User: What is the target?

Expert: It is a bacterial HicA family toxin, from a type II toxin-antitoxin system. The binder is a nanobody.

User: Here are the sequences.

Target: MARLPVCSGEEAVRAFVRAGWQLARQKGSHLSLTKPGNPNVLTVPLHRELDRGLLRALIRKAGLTVEEFEKLLR

Starting nanobody: EVQLVESGGGLVQPGGSLRLSCAASGVTYGIVIRGWFRQAPGKGREFVATHSYINGRSRTNYADSVKGRFTISRDNAGNSVYLQMNSLRAEDTAVYYCLFIVENPKNPYDVRFYWGQGTQVTVSS

Computed backbone of the complex, before any changes:
């Protein structure tokens, strides 16, 4: 069971873009990402450290394991 | 290669005005978001204002705390962004950072965030 990494909103956005998600909208401090063929929308706040529960939910919505997400951060 | 330089900060009395500027070099295209964030001592980075242009749609957003007092704008080329700050209050005291978010047209798996070095705004009587 992999530990959930600590990361910023910017780092998470970069990781999701590497996984094929695309920037679709910006409102305030939040960026929304979409992926062709996926009904989910990822909404990522540009905080310096993401709330851990939020990050876990985003990773799940993205269809990734924590391990896969961690590799995309590197 | 890409560099952002803020200017226009300073010391001002409550009720005063300042105009911040942020000039980008090394960016030719792909800027989808231009904005301002601020950070007061001992606090996290806070959203102030953005101008976004994504999928042909332009939007301007402001934090509730600055609506009606601050106005974001940009030059026609889009390489500079400005923040007109009126009716300044002590709680506006912070380091202000500009942000450009750029999509790489040659690599769809690459999005870049560029932050300025910050400019100090101090509002005190």
């Amino acid at each position: 069971m992999a530990r959930l990494p600590v990361c910023s909103g910017e780092e998470a956005v970069r990781a999701f873009v590497r996984a094929g998600w695309q920037l679709a909208r910006q409102k305030g401090s939040h960026l929304s990402l979409t992926k062709p063929g996926n009904p989910n929308v990822l909404t990522v706040p540009l905080h310096r450290e993401l709330d851990r529960g939020l990050l876990r939910a985003l990773i799940r919505k993205a269809g990734l394991t924590v391990e896969e997400f961690e590799k995309l951060l590197r | 290669e890409v560099q952002l330089v803020e200017s226009g900060g300073g010391l001002v009395q409550p009720g005063g005005s300042l105009r911040l500027s942020c000039a980008a070099s090394g960016v030719t295209y792909g800027i989808v978001i231009r904005g301002w964030f601020r950070q007061a001592p001992g606090k996290g980075r806070e959203f102030v204002a953005t101008h976004s242009y994504i999928n042909g749609r332009s939007r301007t957003n402001y934090a509730d705390s600055v609506k009606g007092r601050f106005t974001i704008s940009r030059d026609n080329a889009g390489n500079s962004v400005y923040l007109q700050m009126n009716s300044l209050r002590a709680e506006d005291t912070a380091v202000y950072y500009c942000l450009f978010i750029v999509e790489n047209p040659k690599n769809p798996y690459d999005v870049r965030f560029y932050w300025g070095q910050g400019t100090q705004v101090t509002v005190s009587s």

Where is the site?

Expert: It spans a helical face of the target (Glu10, Val13, Arg14, Val17, Arg18), strand residues Leu23 to Gln26 and Leu31, and loop residues including Gly28, Ser29 and Leu46. Numbering runs sequentially along each chain, without an antibody scheme. None of these nanobodies has been made or assayed, so every structure and outcome is a prediction.

User: What does V32L do to the nanobody? Val32, in CDR1, only grazes target Leu23.

Expert: Predicted binding is stronger, and this variant becomes the parent, the design that new mutations build on. Leu32 packs against target Leu23, probably because the longer side chain closes a gap between hydrophobic groups. Binder Val111 and Phe113 also pick up contact with target Arg14.

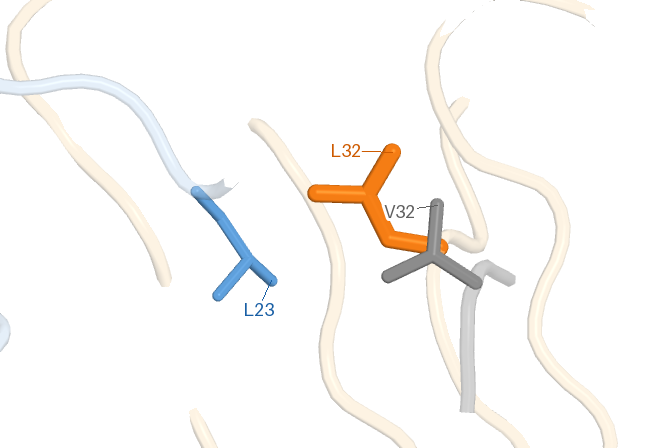
V32L beside target Leu23, with the old side chain in gray, the new one in orange and target residues in blue. Throughout, dashed lines are the polar contacts of just the one model drawn; a bond that most other predictions lack is treated as absent in the text.

User: What about V102G+E103Q? Neither CDR3 residue has a steady contact with the target.

Expert: The variant is more likely to bind, by the model, and takes over as parent. The new residues make no steady contact either, and binder Val111 loses target Arg14, so contacts don't explain the gain. Loop shape or the removal of a charge may matter.

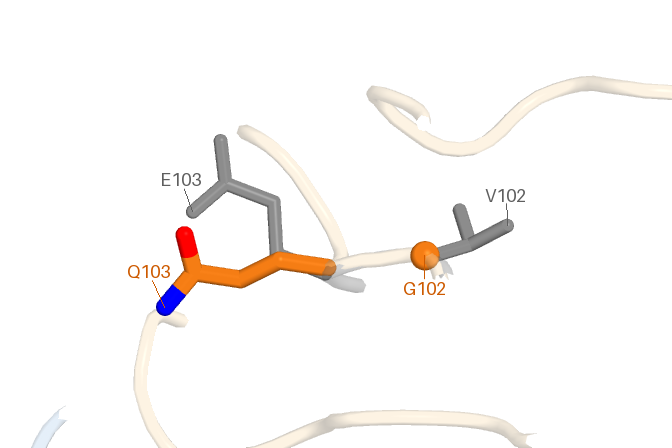
V102G+E103Q, with no target residue close enough to draw.

User: And Y109L? Tyr109, in CDR3, rests against target Arg18 and Gly20.

Expert: Predicted binding is essentially unchanged, so the parent stays. Leu109 keeps the Arg18 contact and gives up Gly20, which suggests that the aromatic ring adds little here.

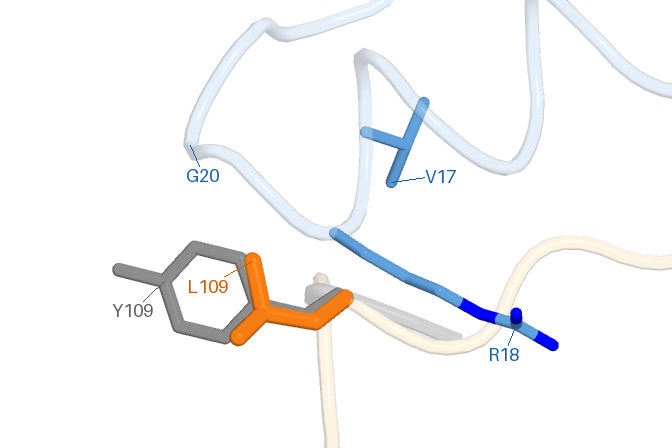
Y109L with target Val17, Arg18 and Gly20.

User: How does N55T+Y109I+D110E+F113W fare? Asn55 brushes target Leu23, Asp110 brushes Val17, and Tyr109 lies on Arg18 and Gly20. Phe113 sits against target Glu10, Val13, Arg14, Leu31 and Leu46.

Expert: Predicted binding is much weaker, and the variant is dropped. Trp113 keeps its neighbors except target Arg14. Ile109 holds only Arg18, Thr55 grazes Ala24, and Glu110 has no steady partner. Binder Ile101 also loses target Leu31, while binder Phe37 gains Leu46. The larger ring may disturb the packing around it, though no single mutation can be blamed.

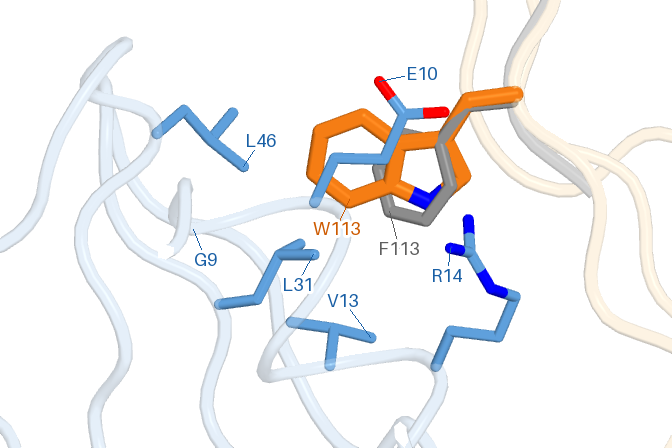
F113W among target Glu10, Val13, Arg14, Leu31 and Leu46.

User: What happens with Y29D+G30I+Y53N+Y109L? Of these, only Tyr109 has steady contacts, with target Arg18 and Gly20.

Expert: Predicted binding is improved, and all four mutations pass into the new parent. Leu109 just skims target Val17, Arg18 and Gly20, and the others still have no steady contact. Y109L alone is neutral, so the gain presumably involves the CDR1 or CDR2 changes, but the contacts don't show how.

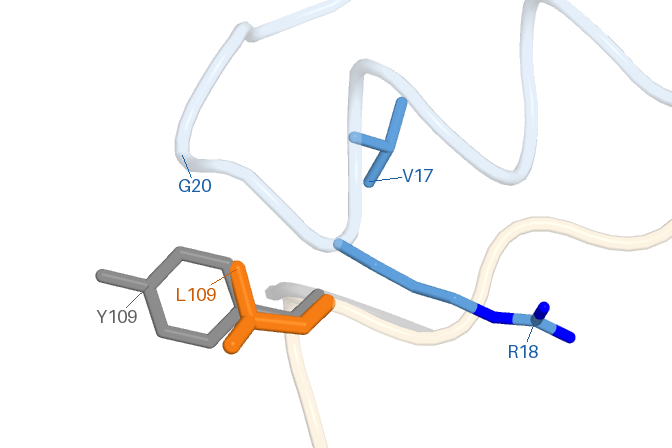
Y109L near target Val17, Arg18 and Gly20.

User: Take L32I+R59W+L109W+F113E. Leu32 packs on target Leu23, and Arg59 lies against the like-charged target Arg25. Leu109 skims the helix, and Phe113 sits between helix and strand.

Expert: This variant is far less likely to bind, by the model, and is discarded. It has no reliable docked arrangement from which to read contacts. One plausible cause is that Glu113 brings a negative charge among hydrophobic residues and next to target Glu10, but the other mutations may contribute.

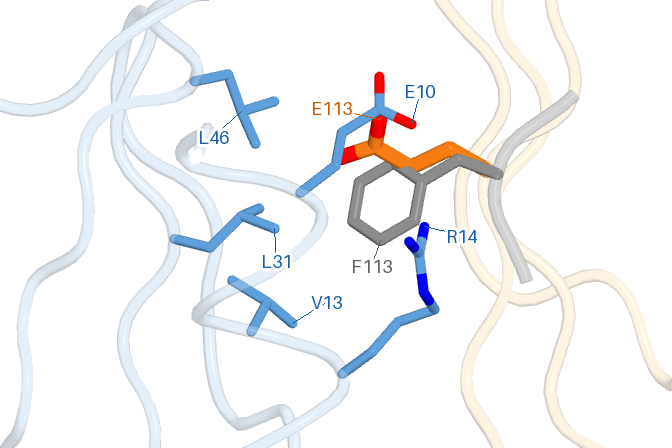
F113E laid onto the parent's pose, with target Glu10, Val13, Arg14, Leu31 and Leu46.

User: And L99W+I101Y+V111T+F113H, all in CDR3? Leu99 grazes target Leu46, Ile101 contacts Leu31, Val111 contacts Val17, and Phe113 lies on the patch around Val13.

Expert: Predicted binding is sharply reduced, so the parent remains. The model cannot place this variant with confidence. Positions 99 and 101 get bulkier while 111 and 113 get more polar, which could both crowd and weaken the hydrophobic center of the interface.

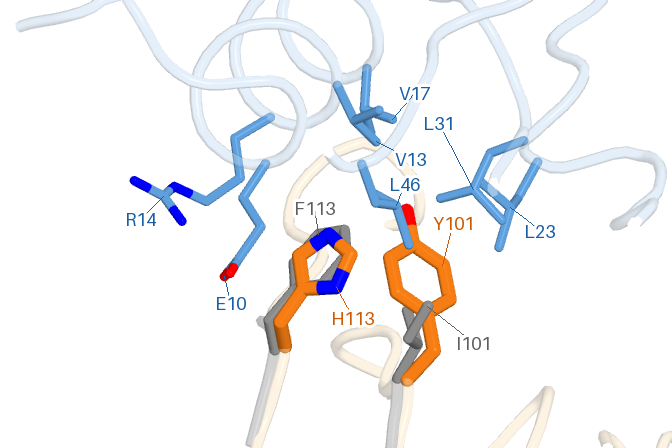
F113H and I101Y laid onto the parent's pose, with target residues including Val13, Val17, Leu31 and Leu46.

User: What of T50L+F113N? Thr50, in CDR2, packs against target Gln26 and hydrogen-bonds to it. Phe113 covers target Val13, Leu31 and their neighbors.

Expert: Much weaker predicted binding rules this one out, and no dependable pose emerges. Leucine cannot make the threonine's hydrogen bond, and asparagine is small and polar where phenylalanine offers a broad nonpolar ring. Either loss could be responsible.

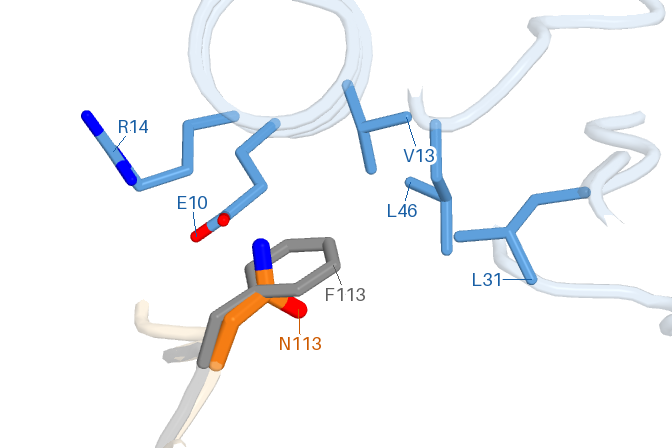
F113N laid onto the parent's pose, with target Glu10, Val13, Arg14, Leu31 and Leu46.

User: How about L32I+L109H? Leu32 rests on target Leu23, and Leu109 lightly touches target Val17, Arg18 and Gly20.

Expert: The variant is less likely to bind, by the model, and is set aside. His109 hydrogen-bonds to the backbone of target Val17, and Ile32 still reaches Leu23. Binder Asn61 gains target Lys27, but binder Ile54 loses Leu23 and binder Phe37 loses Ser29. The nanobody seems to sit a little differently, at a cost the new hydrogen bond doesn't repay.

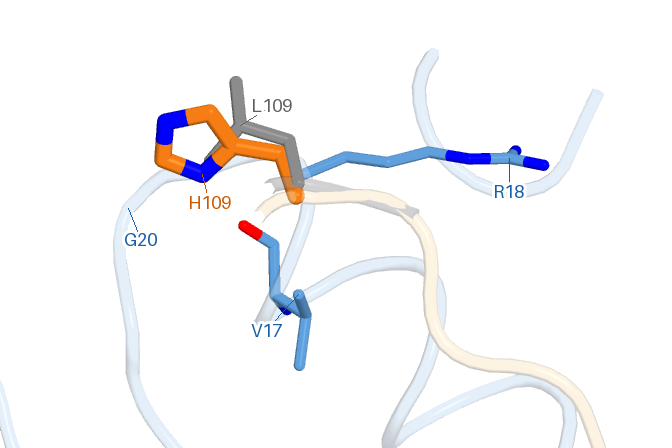
L109H with target Val17, Arg18 and Gly20.

User: What does V111P do? Val111 packs against target Val17.

Expert: Predicted binding is reduced, and valine stays. Pro111 touches both target Arg14 and Val17, and binder Leu109 settles onto Val17, so lost contact is not the explanation. Proline restricts the backbone and lacks an amide hydrogen, which may strain CDR3.

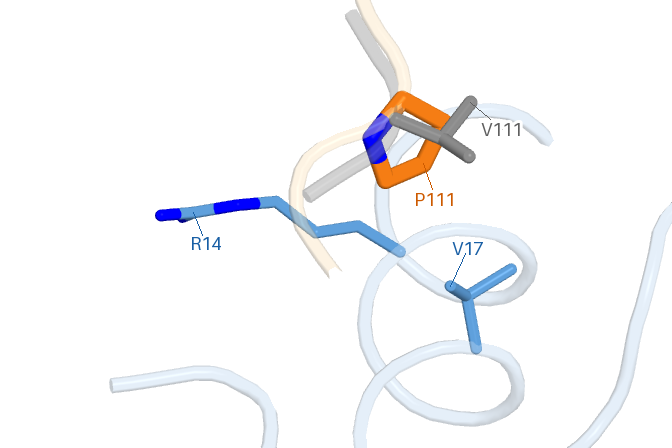
V111P with target Arg14 and Val17.

User: And L99G? Leu99 makes only glancing contact with target Leu46.

Expert: The result is weaker predicted binding, so the parent keeps its leucine. Gly99 has no steady target contact. Binder Phe37 also loses target Ser29, binder Asn61 loses its hydrogen bond to the Gln26 backbone, and binder Arg45 is no longer near target Arg48. These wider shifts suggest that Leu99 supports the nanobody's binding face.

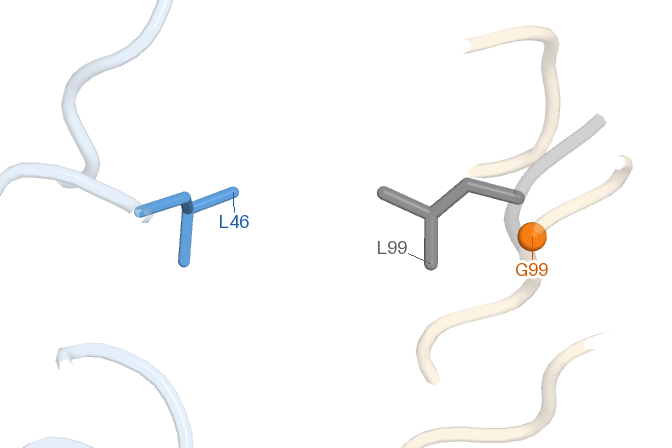
L99G with target Leu46.

User: What about R57I? Arg57, in CDR2, has no steady partner on the target.

Expert: Predicted binding stays about the same, and the mutation is not kept. Ile57 finds no partner either, so the position probably matters little to the interface.

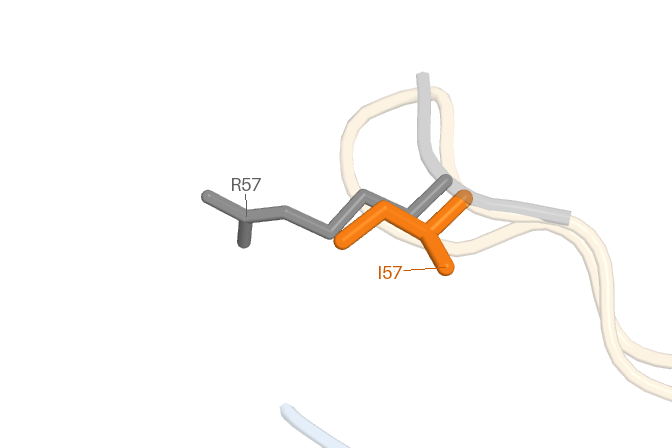
R57I, with no target residue within drawing range.

User: Consider L32Y+T50M+R59E+V111I. Leu32 contacts target Leu23, Thr50 hydrogen-bonds to Gln26, Arg59 lies against Arg25, and Val111 contacts Val17.

Expert: By the model, it is about as likely to bind as the parent, which stays. Glu59 forms a salt bridge with target Arg25, Ile111 spreads over Val13, Arg14, Val17 and Leu23, and Tyr32 keeps Leu23. Met50 packs on target Gln26 without a hydrogen bond. Binder Asn61 also loses its hydrogen bond to Gln26, binder Ile101 loses Leu31, and other framework contacts shift. Gains and losses may cancel.

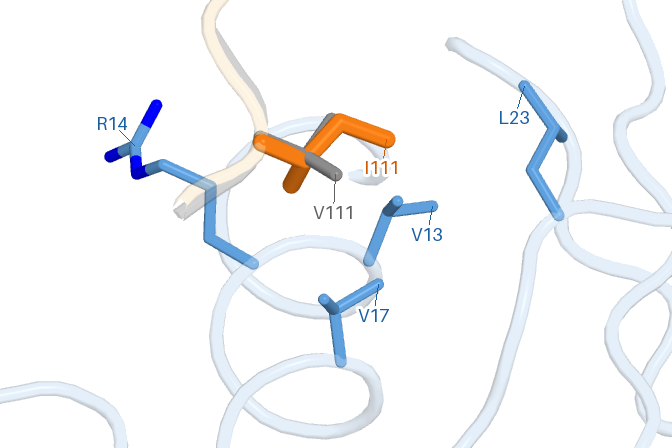
V111I with target Val13, Arg14, Val17 and Leu23.

User: How does R59N+L99D+L109V+F113M do? Arg59 lies on target Arg25, Leu99 grazes Leu46, Leu109 skims the helix, and Phe113 covers the patch around Val13 and Leu31.

Expert: Predicted binding is far weaker, with no trustworthy pose, and the variant is dropped. Asp99 puts a charge where leucine seems to give support, and flexible methionine may be a poor substitute for a flat ring. Their effects can't be separated from those of the other mutations.

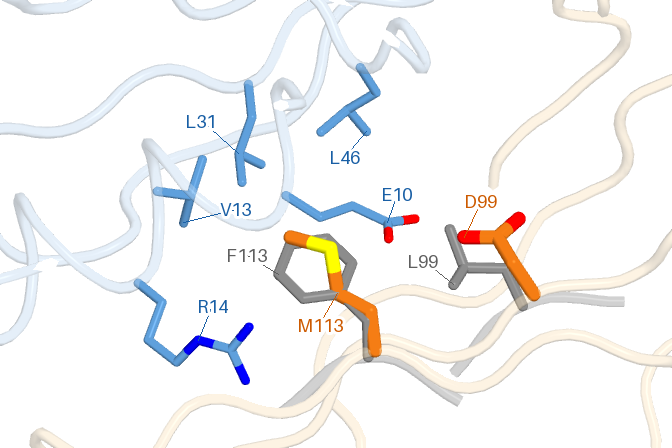
F113M and L99D with target Glu10, Val13, Arg14, Leu31 and Leu46.

User: And P108Y? Pro108, in CDR3, just brushes target Val17.

Expert: There is no real change in predicted binding, so proline stays. Tyr108 also only brushes Val17, and its ring apparently finds nothing more to pack against.

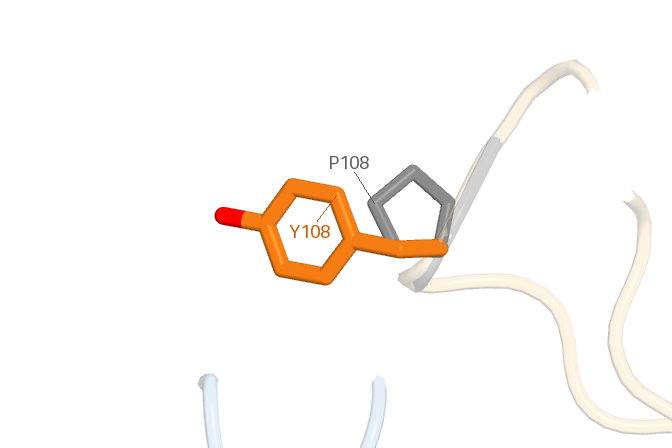
P108Y, with no target residue near enough to be shown.

User: What about L32F+L109M+D110E+V111L? Leu32 rests on target Leu23 and Val111 on Val17, while Leu109 and Asp110 lightly touch the helix.

Expert: Predicted binding is roughly unchanged, and the parent stands. Phe32 keeps target Leu23, Leu111 keeps Val17, Met109 lies against Arg18, and Glu110 grazes Val17. These substitutions largely preserve each position's chemistry, which may be why they are tolerated together.

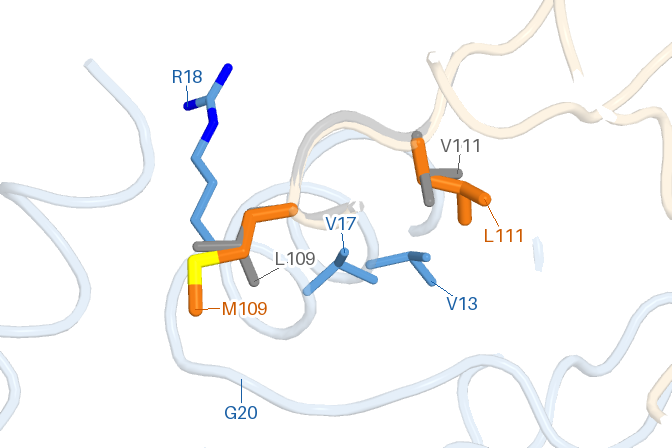
L109M and V111L with target Val13, Val17, Arg18 and Gly20.

User: Which design is best overall?

Expert: It is the variant carrying Y29D+G30I+V32L+Y53N+V102G+E103Q+Y109L. Its predicted binding is much stronger than the starting nanobody's, and its modelled interface is confident.

Its sequence: EVQLVESGGGLVQPGGSLRLSCAASGVTDIILIRGWFRQAPGKGREFVATHSNINGRSRTNYADSVKGRFTISRDNAGNSVYLQMNSLRAEDTAVYYCLFIGQNPKNPLDVRFYWGQGTQVTVSS

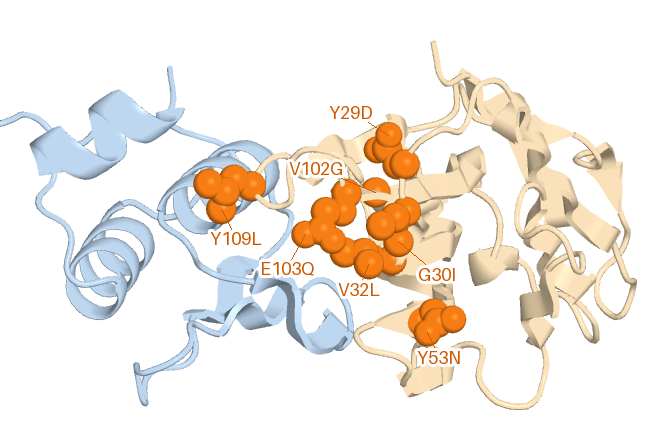
The whole final complex, with the target in pale blue, the binder in pale orange and side chains that differ from the start as orange spheres.

User: So what does this target want from a binder?

Expert: The predictions favor hydrophobic cover across its helix and strands. Binder Phe113 lies at the center, against target Glu10, Val13, Arg14, Leu31 and Leu46. Every variant that replaces it fares far worse, though each carries other mutations too. Around it, the model favors Leu99 as support, Ile101 on target Leu31, and an aliphatic residue at 111 on target Val17. At binder position 32, leucine beats valine against target Leu23, and aromatic rings appear tolerated.

The best design also places binder Ile33 and Ile54 on the target's strand and Phe37 and Phe47 on the loop that follows. Binder Thr50 and Asn61 hydrogen-bond to target Gln26, and binder Trp115 to target Glu10. Binder positions 57, 108 and 109 show some latitude, and loop residues without steady contacts can still improve predicted binding.

The predictions argue against proline at 111, glycine at 99, and probably any departure from phenylalanine at 113. They also caution against counting on a new hydrogen bond or salt bridge, since neither brings a net gain here when other contacts slip.